# Design review: a nanobody against a mycobacterial DUF3310 protein

A tyrosine set in a loop rich in histidine and proline is the most distinctive residue of this site on a DUF3310 domain-containing protein from Mycobacteriaceae. The site also takes in a short arginine-glycine-aspartate loop, an acidic stretch and both ends of the chain.

Target sequence: MTAVDLATSHDPVNHPSHYTNHPSGIECIEVTRQLSFDPGNAVKYVWRRGDKGNPLQDLEKSLFLLADARNHAPKLRRVPRKAAKLLLQVADAETDADAAMFYRAVAGRRWADAEAAVLALRDALAHAPAQI

Starting nanobody: QVQLVESGGGLVQPGGSLRLSCAASGFTFSRNGMTWVRQAPGKGPEWIATILLSGKAKYADSTKGRFTISRDNAKNTLYLQMTSLKPEDTALYYCARRLFWSSSGLYYLYRGPGTQVTVSS

Structure prediction before any mutation:
Amino acid sequence: MTAVDLATSHDPVNHPSHYTNHPSGIECIEVTRQLSFDPGNAVKYVWRRGDKGNPLQDLEKSLFLLADARNHAPKLRRVPRKAAKLLLQVADAETDADAAMFYRAVAGRRWADAEAAVLALRDALAHAPAQI
Amino acid sequence: QVQLVESGGGLVQPGGSLRLSCAASGFTFSRNGMTWVRQAPGKGPEWIATILLSGKAKYADSTKGRFTISRDNAKNTLYLQMTSLKPEDTALYYCARRLFWSSSGLYYLYRGPGTQVTVSS
Repeated sequence: MTAVDLATSHDPVNHPSHYTNHPSGIECIEVTRQLSFDPGNAVKYVWRRGDKGNPLQDLEKSLFLLADARNHAPKLRRVPRKAAKLLLQVADAETDADAAMFYRAVAGRRWADAEAAVLALRDALAHAPAQI
Repeated sequence: QVQLVESGGGLVQPGGSLRLSCAASGFTFSRNGMTWVRQAPGKGPEWIATILLSGKAKYADSTKGRFTISRDNAKNTLYLQMTSLKPEDTALYYCARRLFWSSSGLYYLYRGPGTQVTVSS
């Protein structure tokens, strides 16, 4: 079995210099600046999982933030209409079904579904080959 | 265990056509977007096309209009139909399962060993 990292940050001709943009073309900040701290950072950790080489840790941070919002701060769970629309566009352009489910759940303020989606993402990565 | 096995490469004349296949196993194929990448000798990897979960395709400018990505979820197979081939299309072509984007520009991909395409008179 073969797994490899494909670095694209130094190939502006074949991949744009901001190739870290989601396939939707939407920037993470366009969504997260409209959200409160907990849900905004939960979205960021899913969106940018693995930026520091530890995608499992990023997903655990997302789970913690979703649980914190659920348990302690119901008002932190607002999702403005503009952010929801962007999240649905992000989900439509996804390449991972659990990530798509996460963005749709956040757009609909279905927080239990959002947590379940992040758990599924984490479990899938925990069983992936070591070369991520 | 995850396996991706490409086939269908070969030697072809300029202007010719080839259809590449990628047989996938060891993961839920239909829940993953899939990607074709090529690498010519002495050059870095070049993204060719991605098929999203929706079934929509995105193409690199260098191959847009000449290449078509498709999939058959029942057969766990990804395809790349190549037409109007040029010498600059000569490369090792491999399919990849894309896990996610990274802000550092890294993809976390699983790929196969690739299939060689050589376009020469």

All structures here, and every gain or loss in binding, come from computation and have not been checked by experiment.

In the starting model, the binder's Arg31 and Gly33 in CDR1 and Leu53 in CDR2 form backbone hydrogen bonds with target Ala97, Thr95 and Glu94, respectively. In CDR3, Trp101 lies against that target tyrosine, Tyr19. Each candidate is built from and compared with the baseline, the best design up to that point.

## p.Ser102Leu/p.Gly105Thr

The CDR3 pair p.Ser102Leu/p.Gly105Thr is predicted to be deleterious and is dropped. In the baseline, Ser102 hydrogen-bonds to target Asp51, and Gly105 only grazes target Thr20. Leucine has no hydroxyl for that bond, and threonine may restrict the loop, but the candidate cannot be placed reliably on the target, so both explanations are conjecture.

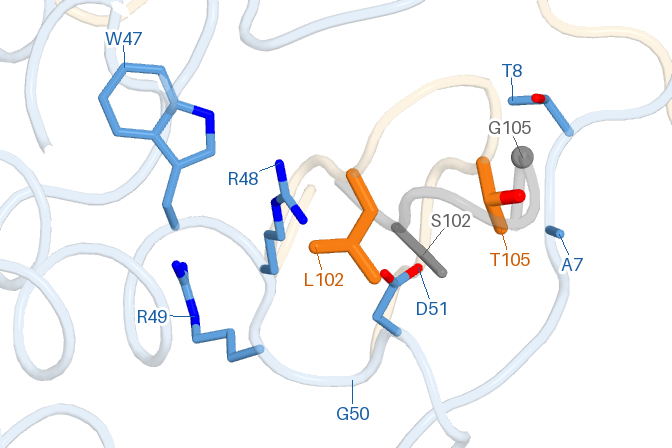
The p.Ser102Leu/p.Gly105Thr mutations, with old side chains in gray, new ones in orange and target residues, including Arg49, Gly50 and Asp51, in blue. In every panel, a dashed line is a polar contact in that particular model; the text follows the consensus of the predictions, so the two can differ.

## p.Trp101Leu/p.Ser102Gly

With p.Trp101Leu/p.Ser102Gly, the nanobody is predicted to bind worse, and the starting design stays. The mutations remove both the indole lying against target Tyr19 and Pro23 and the hydroxyl bonded to target Asp51. Either loss could matter, and modelling yields no trustworthy complex to examine.

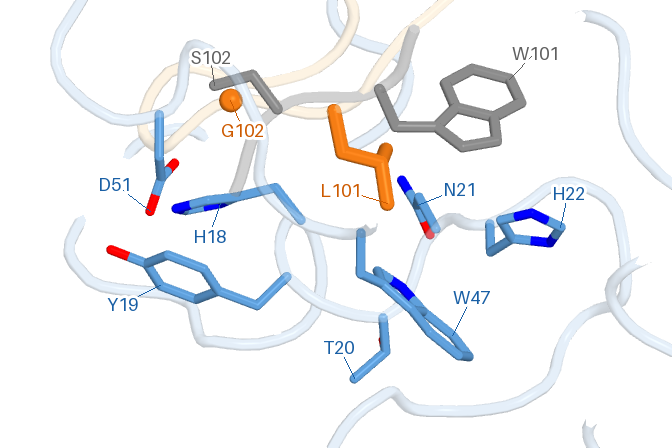
The p.Trp101Leu/p.Ser102Gly mutations with target Tyr19, His22 and Asp51.

## p.Asn32Tyr

The modelled interface improves greatly with p.Asn32Tyr in CDR1, and this candidate becomes the baseline. Asn32 hardly reaches target Thr95, whereas the tyrosine rests against target Asp96. In CDR3, Arg98 also gains a hydrogen bond to the backbone of target Tyr19. The larger ring may help directly or by changing how the neighbouring loops settle.

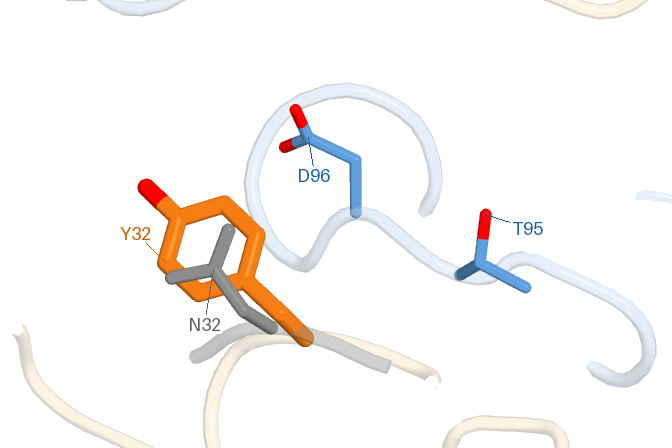
The p.Asn32Tyr mutation with target Thr95 and Asp96.

## p.Tyr107Ser

The p.Tyr107Ser candidate is predicted to bind worse and is set aside. In the current baseline this CDR3 tyrosine contacts target Ala7, while serine meets target Leu6 instead. Elsewhere, framework Trp47 leaves target His18, and the hydrogen bonds from Arg98 to target Tyr19 and from Trp101 to target Thr95 disappear. These scattered losses suggest that the ring helps support the arrangement of CDR3.

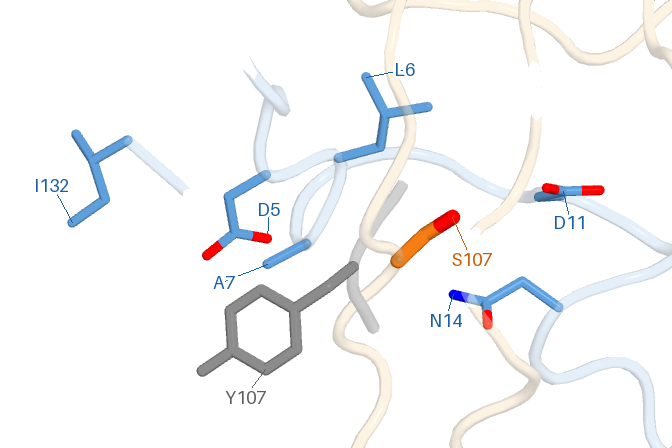
The p.Tyr107Ser mutation with target Leu6, Ala7 and Asn14.

## p.Leu106Val/p.Leu109His

Under p.Leu106Val/p.Leu109His, both in CDR3, the modelled interface deteriorates sharply, so neither mutation is kept. Leu106 lies against target Tyr19, but the shorter valine only brushes target His15. Position 109 exchanges marginal contact with target Ala3 and Val4 for packing against target Pro129. The binder moves, and although Trp101 gains target Asn21, the same Trp47, Arg98 and Trp101 interactions vanish as in the preceding candidate. This pair alone cannot apportion the damage.

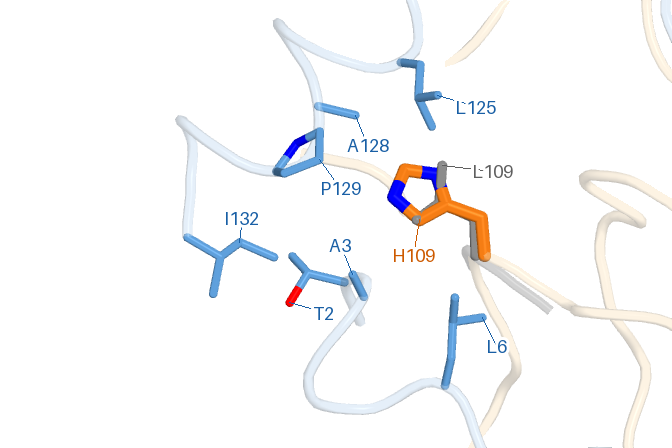
The p.Leu109His mutation of this pair, with target Ala3, Leu125 and Pro129.

## p.Leu109His

On its own, p.Leu109His is predicted to be strongly deleterious and is rejected. The histidine settles against target Leu125, the binder shifts, and Trp101 loses its hydrogen bond to target Thr95. This mutation is thus sufficient for a large penalty, even though the leucine makes little contact. A polar imidazole may be a poor match for the largely aliphatic surface here.

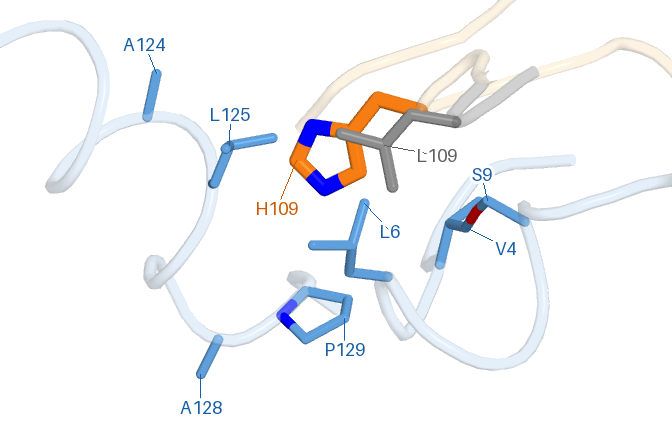
The p.Leu109His mutation with target Val4, Leu125 and Pro129.

## p.Ser103Pro/p.Tyr110Thr

Combining p.Ser103Pro/p.Tyr110Thr in CDR3 gives a candidate that is predicted to bind worse, leaving the baseline in place. Ser103 only skims target Thr20, while proline packs against target His18 and Asp51. Tyr110 sits on target Pro129, while threonine scarcely reaches target Gln131. The repositioned binder gains contacts with target Asn21 and Thr95, but Trp47 loses target His18 and Tyr19, and Arg98 loses its bond to that tyrosine. A stiffer loop or the missing ring could be responsible.

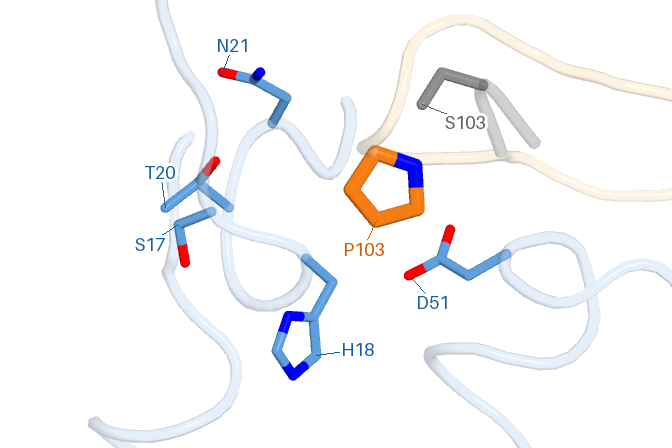
The p.Ser103Pro mutation with target His18, Thr20 and Asp51, the old binder superposed on the new pose.

## p.Tyr108Lys

The modelled interface deteriorates with p.Tyr108Lys, which is not retained. This CDR3 tyrosine has only glancing contacts with the target's two ends. Lysine forms a salt bridge with target Asp5, and neighbouring Leu109 gains a backbone hydrogen bond with target Val4. However, Leu52 leaves target Pro23 and Arg98 releases the backbone of target Tyr19. The new charge pair apparently fails to repay these losses.

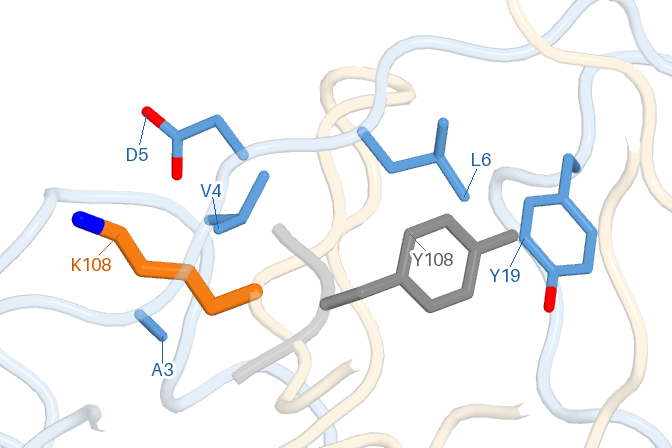
The p.Tyr108Lys mutation with target Val4, Asp5 and Leu6.

## p.Leu106Val

Taken alone, p.Leu106Val is predicted to be deleterious and is discarded. Leucine reaches target Tyr19, whereas valine finds no consistent partner and the binder changes position. A shorter side chain that branches next to the backbone probably cannot fill the same space.

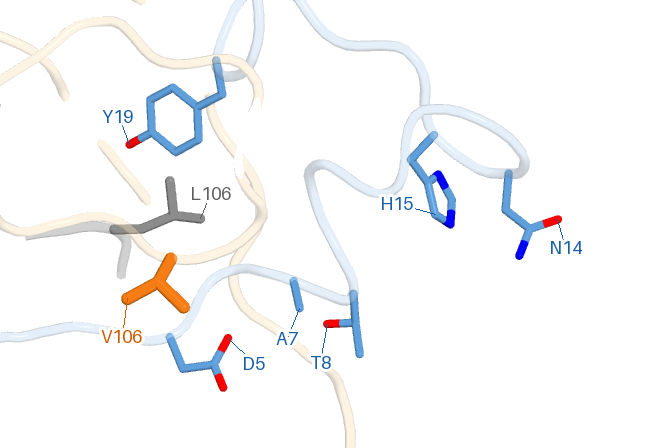
The p.Leu106Val mutation with target Asn14, His15 and Tyr19.

## p.Arg98Val/p.Ser104Arg

The CDR3 pair p.Arg98Val/p.Ser104Arg is predicted to be beneficial, and both mutations join Tyr32 in the baseline. Valine gives up the arginine's interactions with target Tyr19 and packs against target Thr95. Ser104 hydrogen-bonds to the backbone of target Gly50 and Asp51, and its replacement still lies against Asp51, where a positive charge may be welcome.

The binder also shifts. Framework Val37 and Trp47 meet target Val13 and Pro16, respectively, and Ser54 bonds to the backbone of target Asp92. In exchange, Tyr32 leaves target Asp96, Trp47 leaves target His18, and Trp101 loses its bond to target Thr95. The gain may reflect this whole rearrangement, and neither mutation can be credited separately.

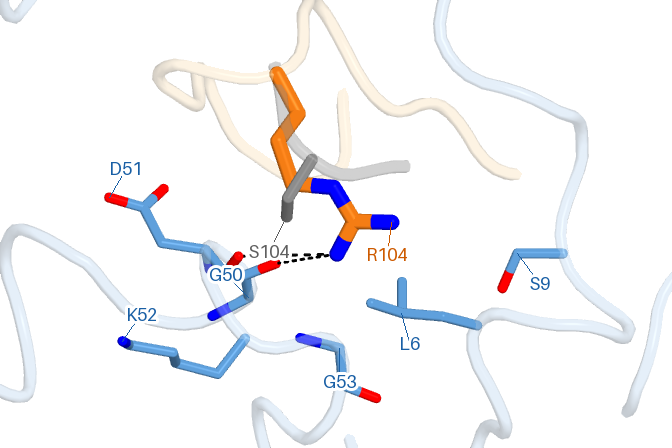
The p.Ser104Arg mutation with target Gly50, Asp51 and Lys52.

## p.Ser102Thr

With p.Ser102Thr, the nanobody is predicted to bind better, and the mutation is carried forward. Threonine keeps the backbone hydrogen bond to target His15 and trades the serine's bond to target Asp51 for packing against target Gly50. Ser103 also loses its bonds to that aspartate. Meanwhile, Ser54 packs against target Asp92, Lys56 forms a salt bridge with it, and Phe100 reaches target Val4. The added methyl group may seat the loop more snugly, outweighing the lost hydrogen bonds.

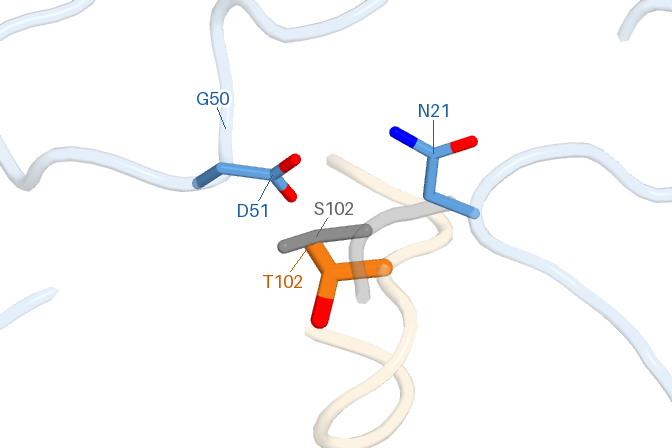
The p.Ser102Thr mutation with target Asn21, Gly50 and Asp51.

## p.Leu53Asn

In CDR2, p.Leu53Asn is predicted to be highly deleterious, so leucine stays. Leu53 lies along the target from Glu94 to Ala97 and shares a backbone hydrogen bond with Glu94. No dependable binding arrangement emerges for the asparagine candidate. Since the two side chains are similar in size, the loss of nonpolar surface is a plausible cause.

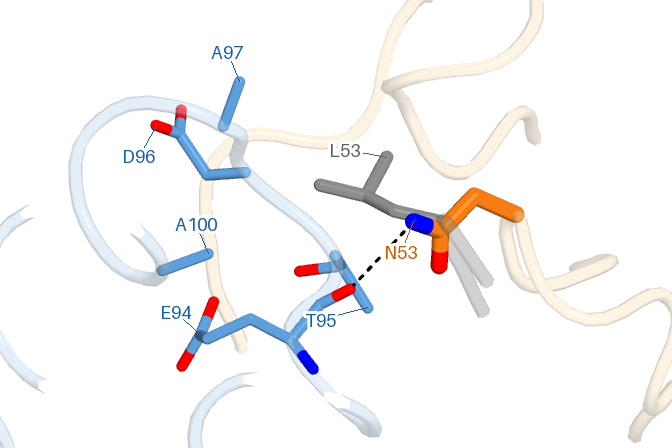
The p.Leu53Asn mutation with target Glu94, Thr95, Asp96 and Ala97.

## p.Trp101Asp/p.Ser103His

The p.Trp101Asp/p.Ser103His candidate is predicted to bind much worse and goes no further. In this baseline, Trp101 nestles among target His15, Tyr19, Asn21, His22 and Pro23, and hydrogen-bonds to target His15 and the Thr20 backbone. Aspartate holds no lasting contact. His103 meets target Asp51 more fully than serine does, but the binder moves, losing framework contacts with target Val13 and His15. Removal of the indole is the likelier cause, though it is not tested alone.

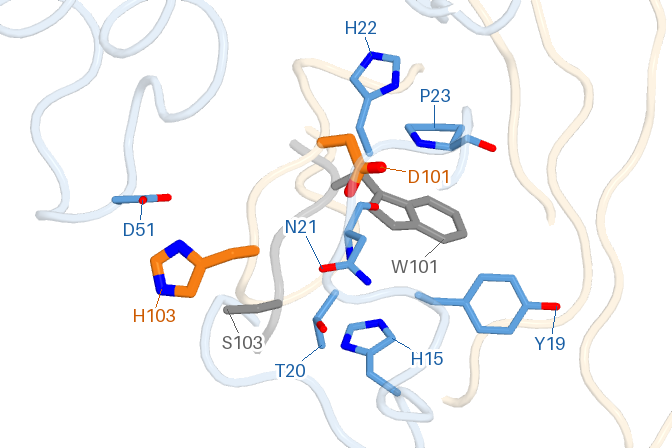
The p.Trp101Asp/p.Ser103His mutations with target His15, Tyr19, Pro23 and Asp51.

## p.Ser54Asp

After p.Ser54Asp in CDR2, the modelled interface deteriorates, and the baseline is unchanged. Serine packs against target Asp92 and bonds to its backbone, whereas aspartate makes only faint contact. The Lys56 salt bridge to the same residue breaks, Phe100 leaves target Val4, and Trp101 loses its bond to target His15. Repulsion between the two carboxylates is a reasonable explanation.

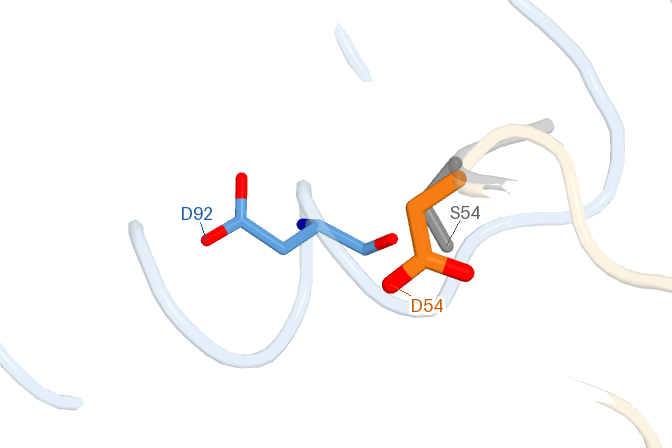
The p.Ser54Asp mutation with target Asp92.

## p.Tyr110Thr

As a single mutation, p.Tyr110Thr is predicted to be deleterious and is left out. Tyrosine bonds to the backbone of target Pro129 and rests on target Gln131, while threonine merely brushes target Ser9. Thr102 and Ser103 pick up contacts with target Asp51, but Ser54 packing and the Lys56 salt bridge at target Asp92 are lost. Threonine seems too short to hold the target's C-terminal tail.

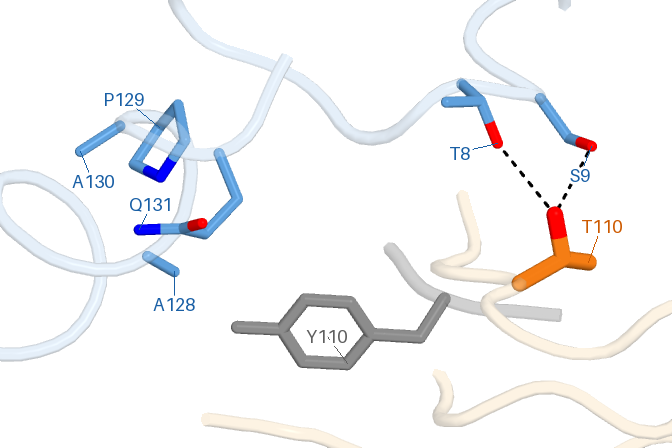
The p.Tyr110Thr mutation with target Ser9, Pro129 and Gln131.

## p.Leu52Asp/p.Lys58Arg

The modelled interface deteriorates severely with the CDR2 pair p.Leu52Asp/p.Lys58Arg, which is not adopted. Position 52 keeps target Ala93 but loses target Pro23. Arg58 still touches that proline, without the lysine's hydrogen bond to its backbone or contact with target Tyr19. Ser54 and Lys56 both release target Asp92, and new CDR3 contacts do not compensate. A carboxylate near the acidic stretch may be costly, although the arginine could contribute too.

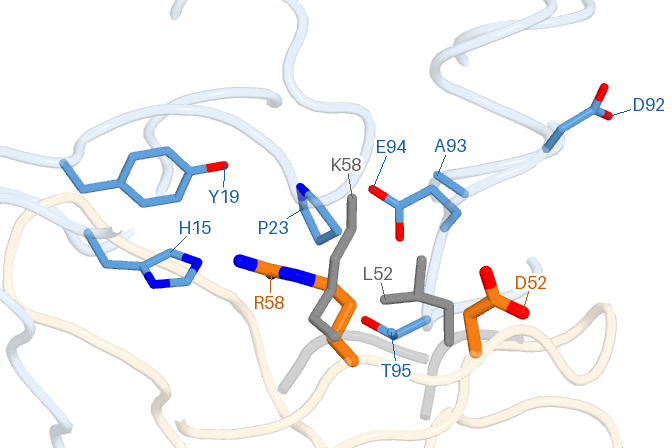
The p.Leu52Asp/p.Lys58Arg mutations with target Tyr19, Pro23, Asp92 and Ala93.

## p.Leu53Trp

The p.Leu53Trp candidate is predicted to bind far worse and is rejected. Tryptophan covers the same target residues as leucine and adds target Ala100. It still bonds to the backbone of target Glu94, but the backbone-to-backbone pairing is gone. Leu52 moves from target Pro23 to Thr95, and Ser54 loses target Asp92. The bulky ring appears to gain contact at the expense of its CDR2 neighbours.

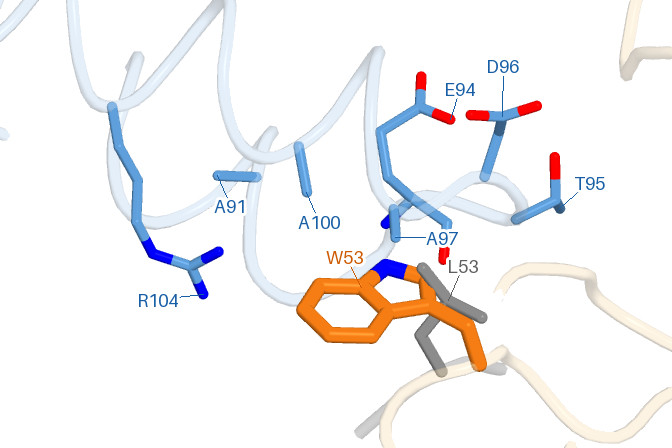
The p.Leu53Trp mutation with target Glu94, Asp96, Ala97 and Ala100.

## p.Asn32Tyr/p.Arg98Val/p.Ser102Thr/p.Ser104Arg

The best design overall carries these four mutations. It is predicted to bind far better than the starting nanobody, and its interface is modelled with confidence.

Final nanobody: QVQLVESGGGLVQPGGSLRLSCAASGFTFSRYGMTWVRQAPGKGPEWIATILLSGKAKYADSTKGRFTISRDNAKNTLYLQMTSLKPEDTALYYCARVLFWTSRGLYYLYRGPGTQVTVSS

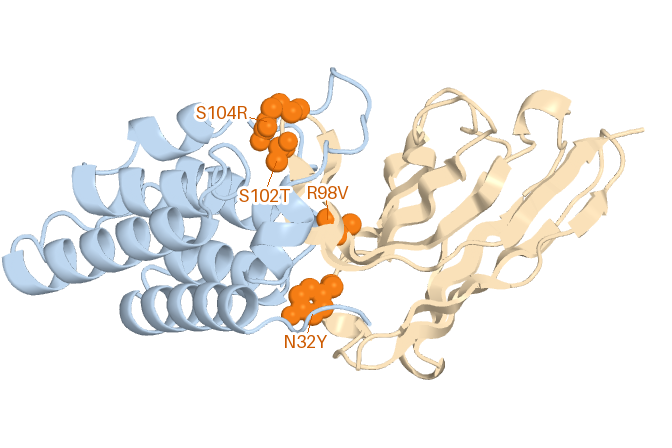
The whole final complex, with the target in pale blue, the binder in pale orange and the side chains that differ from the start as orange spheres.

## What this target wants from a binder

Along the target's acidic stretch, the predictions favor backbone pairing through binder positions 31, 33 and 53, with a medium-sized nonpolar side chain at 53. Arg31 and Lys56 supply positive charges for target Asp98 and Asp92, while a small neutral Ser54 fits beside the latter. Leu52 and Lys58 extend the interface to target Pro23.

In CDR3, they favor a large aromatic at 101 for the target's Tyr19 loop, threonine at 102, leucines at 106 and 109, and tyrosines at 107, 108 and 110. Phe100 spans target Val4, Arg49 and Leu125, and framework Val37, Pro45 and Trp47 cover target Val13, His15 and Pro16. Val98 and Arg104 are supported only as a pair. Tyr32 brings a large predicted gain, although its direct contact does not persist in the final model.

The predictions argue against an acidic residue in CDR2 near target Asp92, a polar or oversized residue at 53, histidine at 109, and trimming the large side chains at 101, 106, 107 or 110. They favor judging each new contact by what happens across the rest of the interface.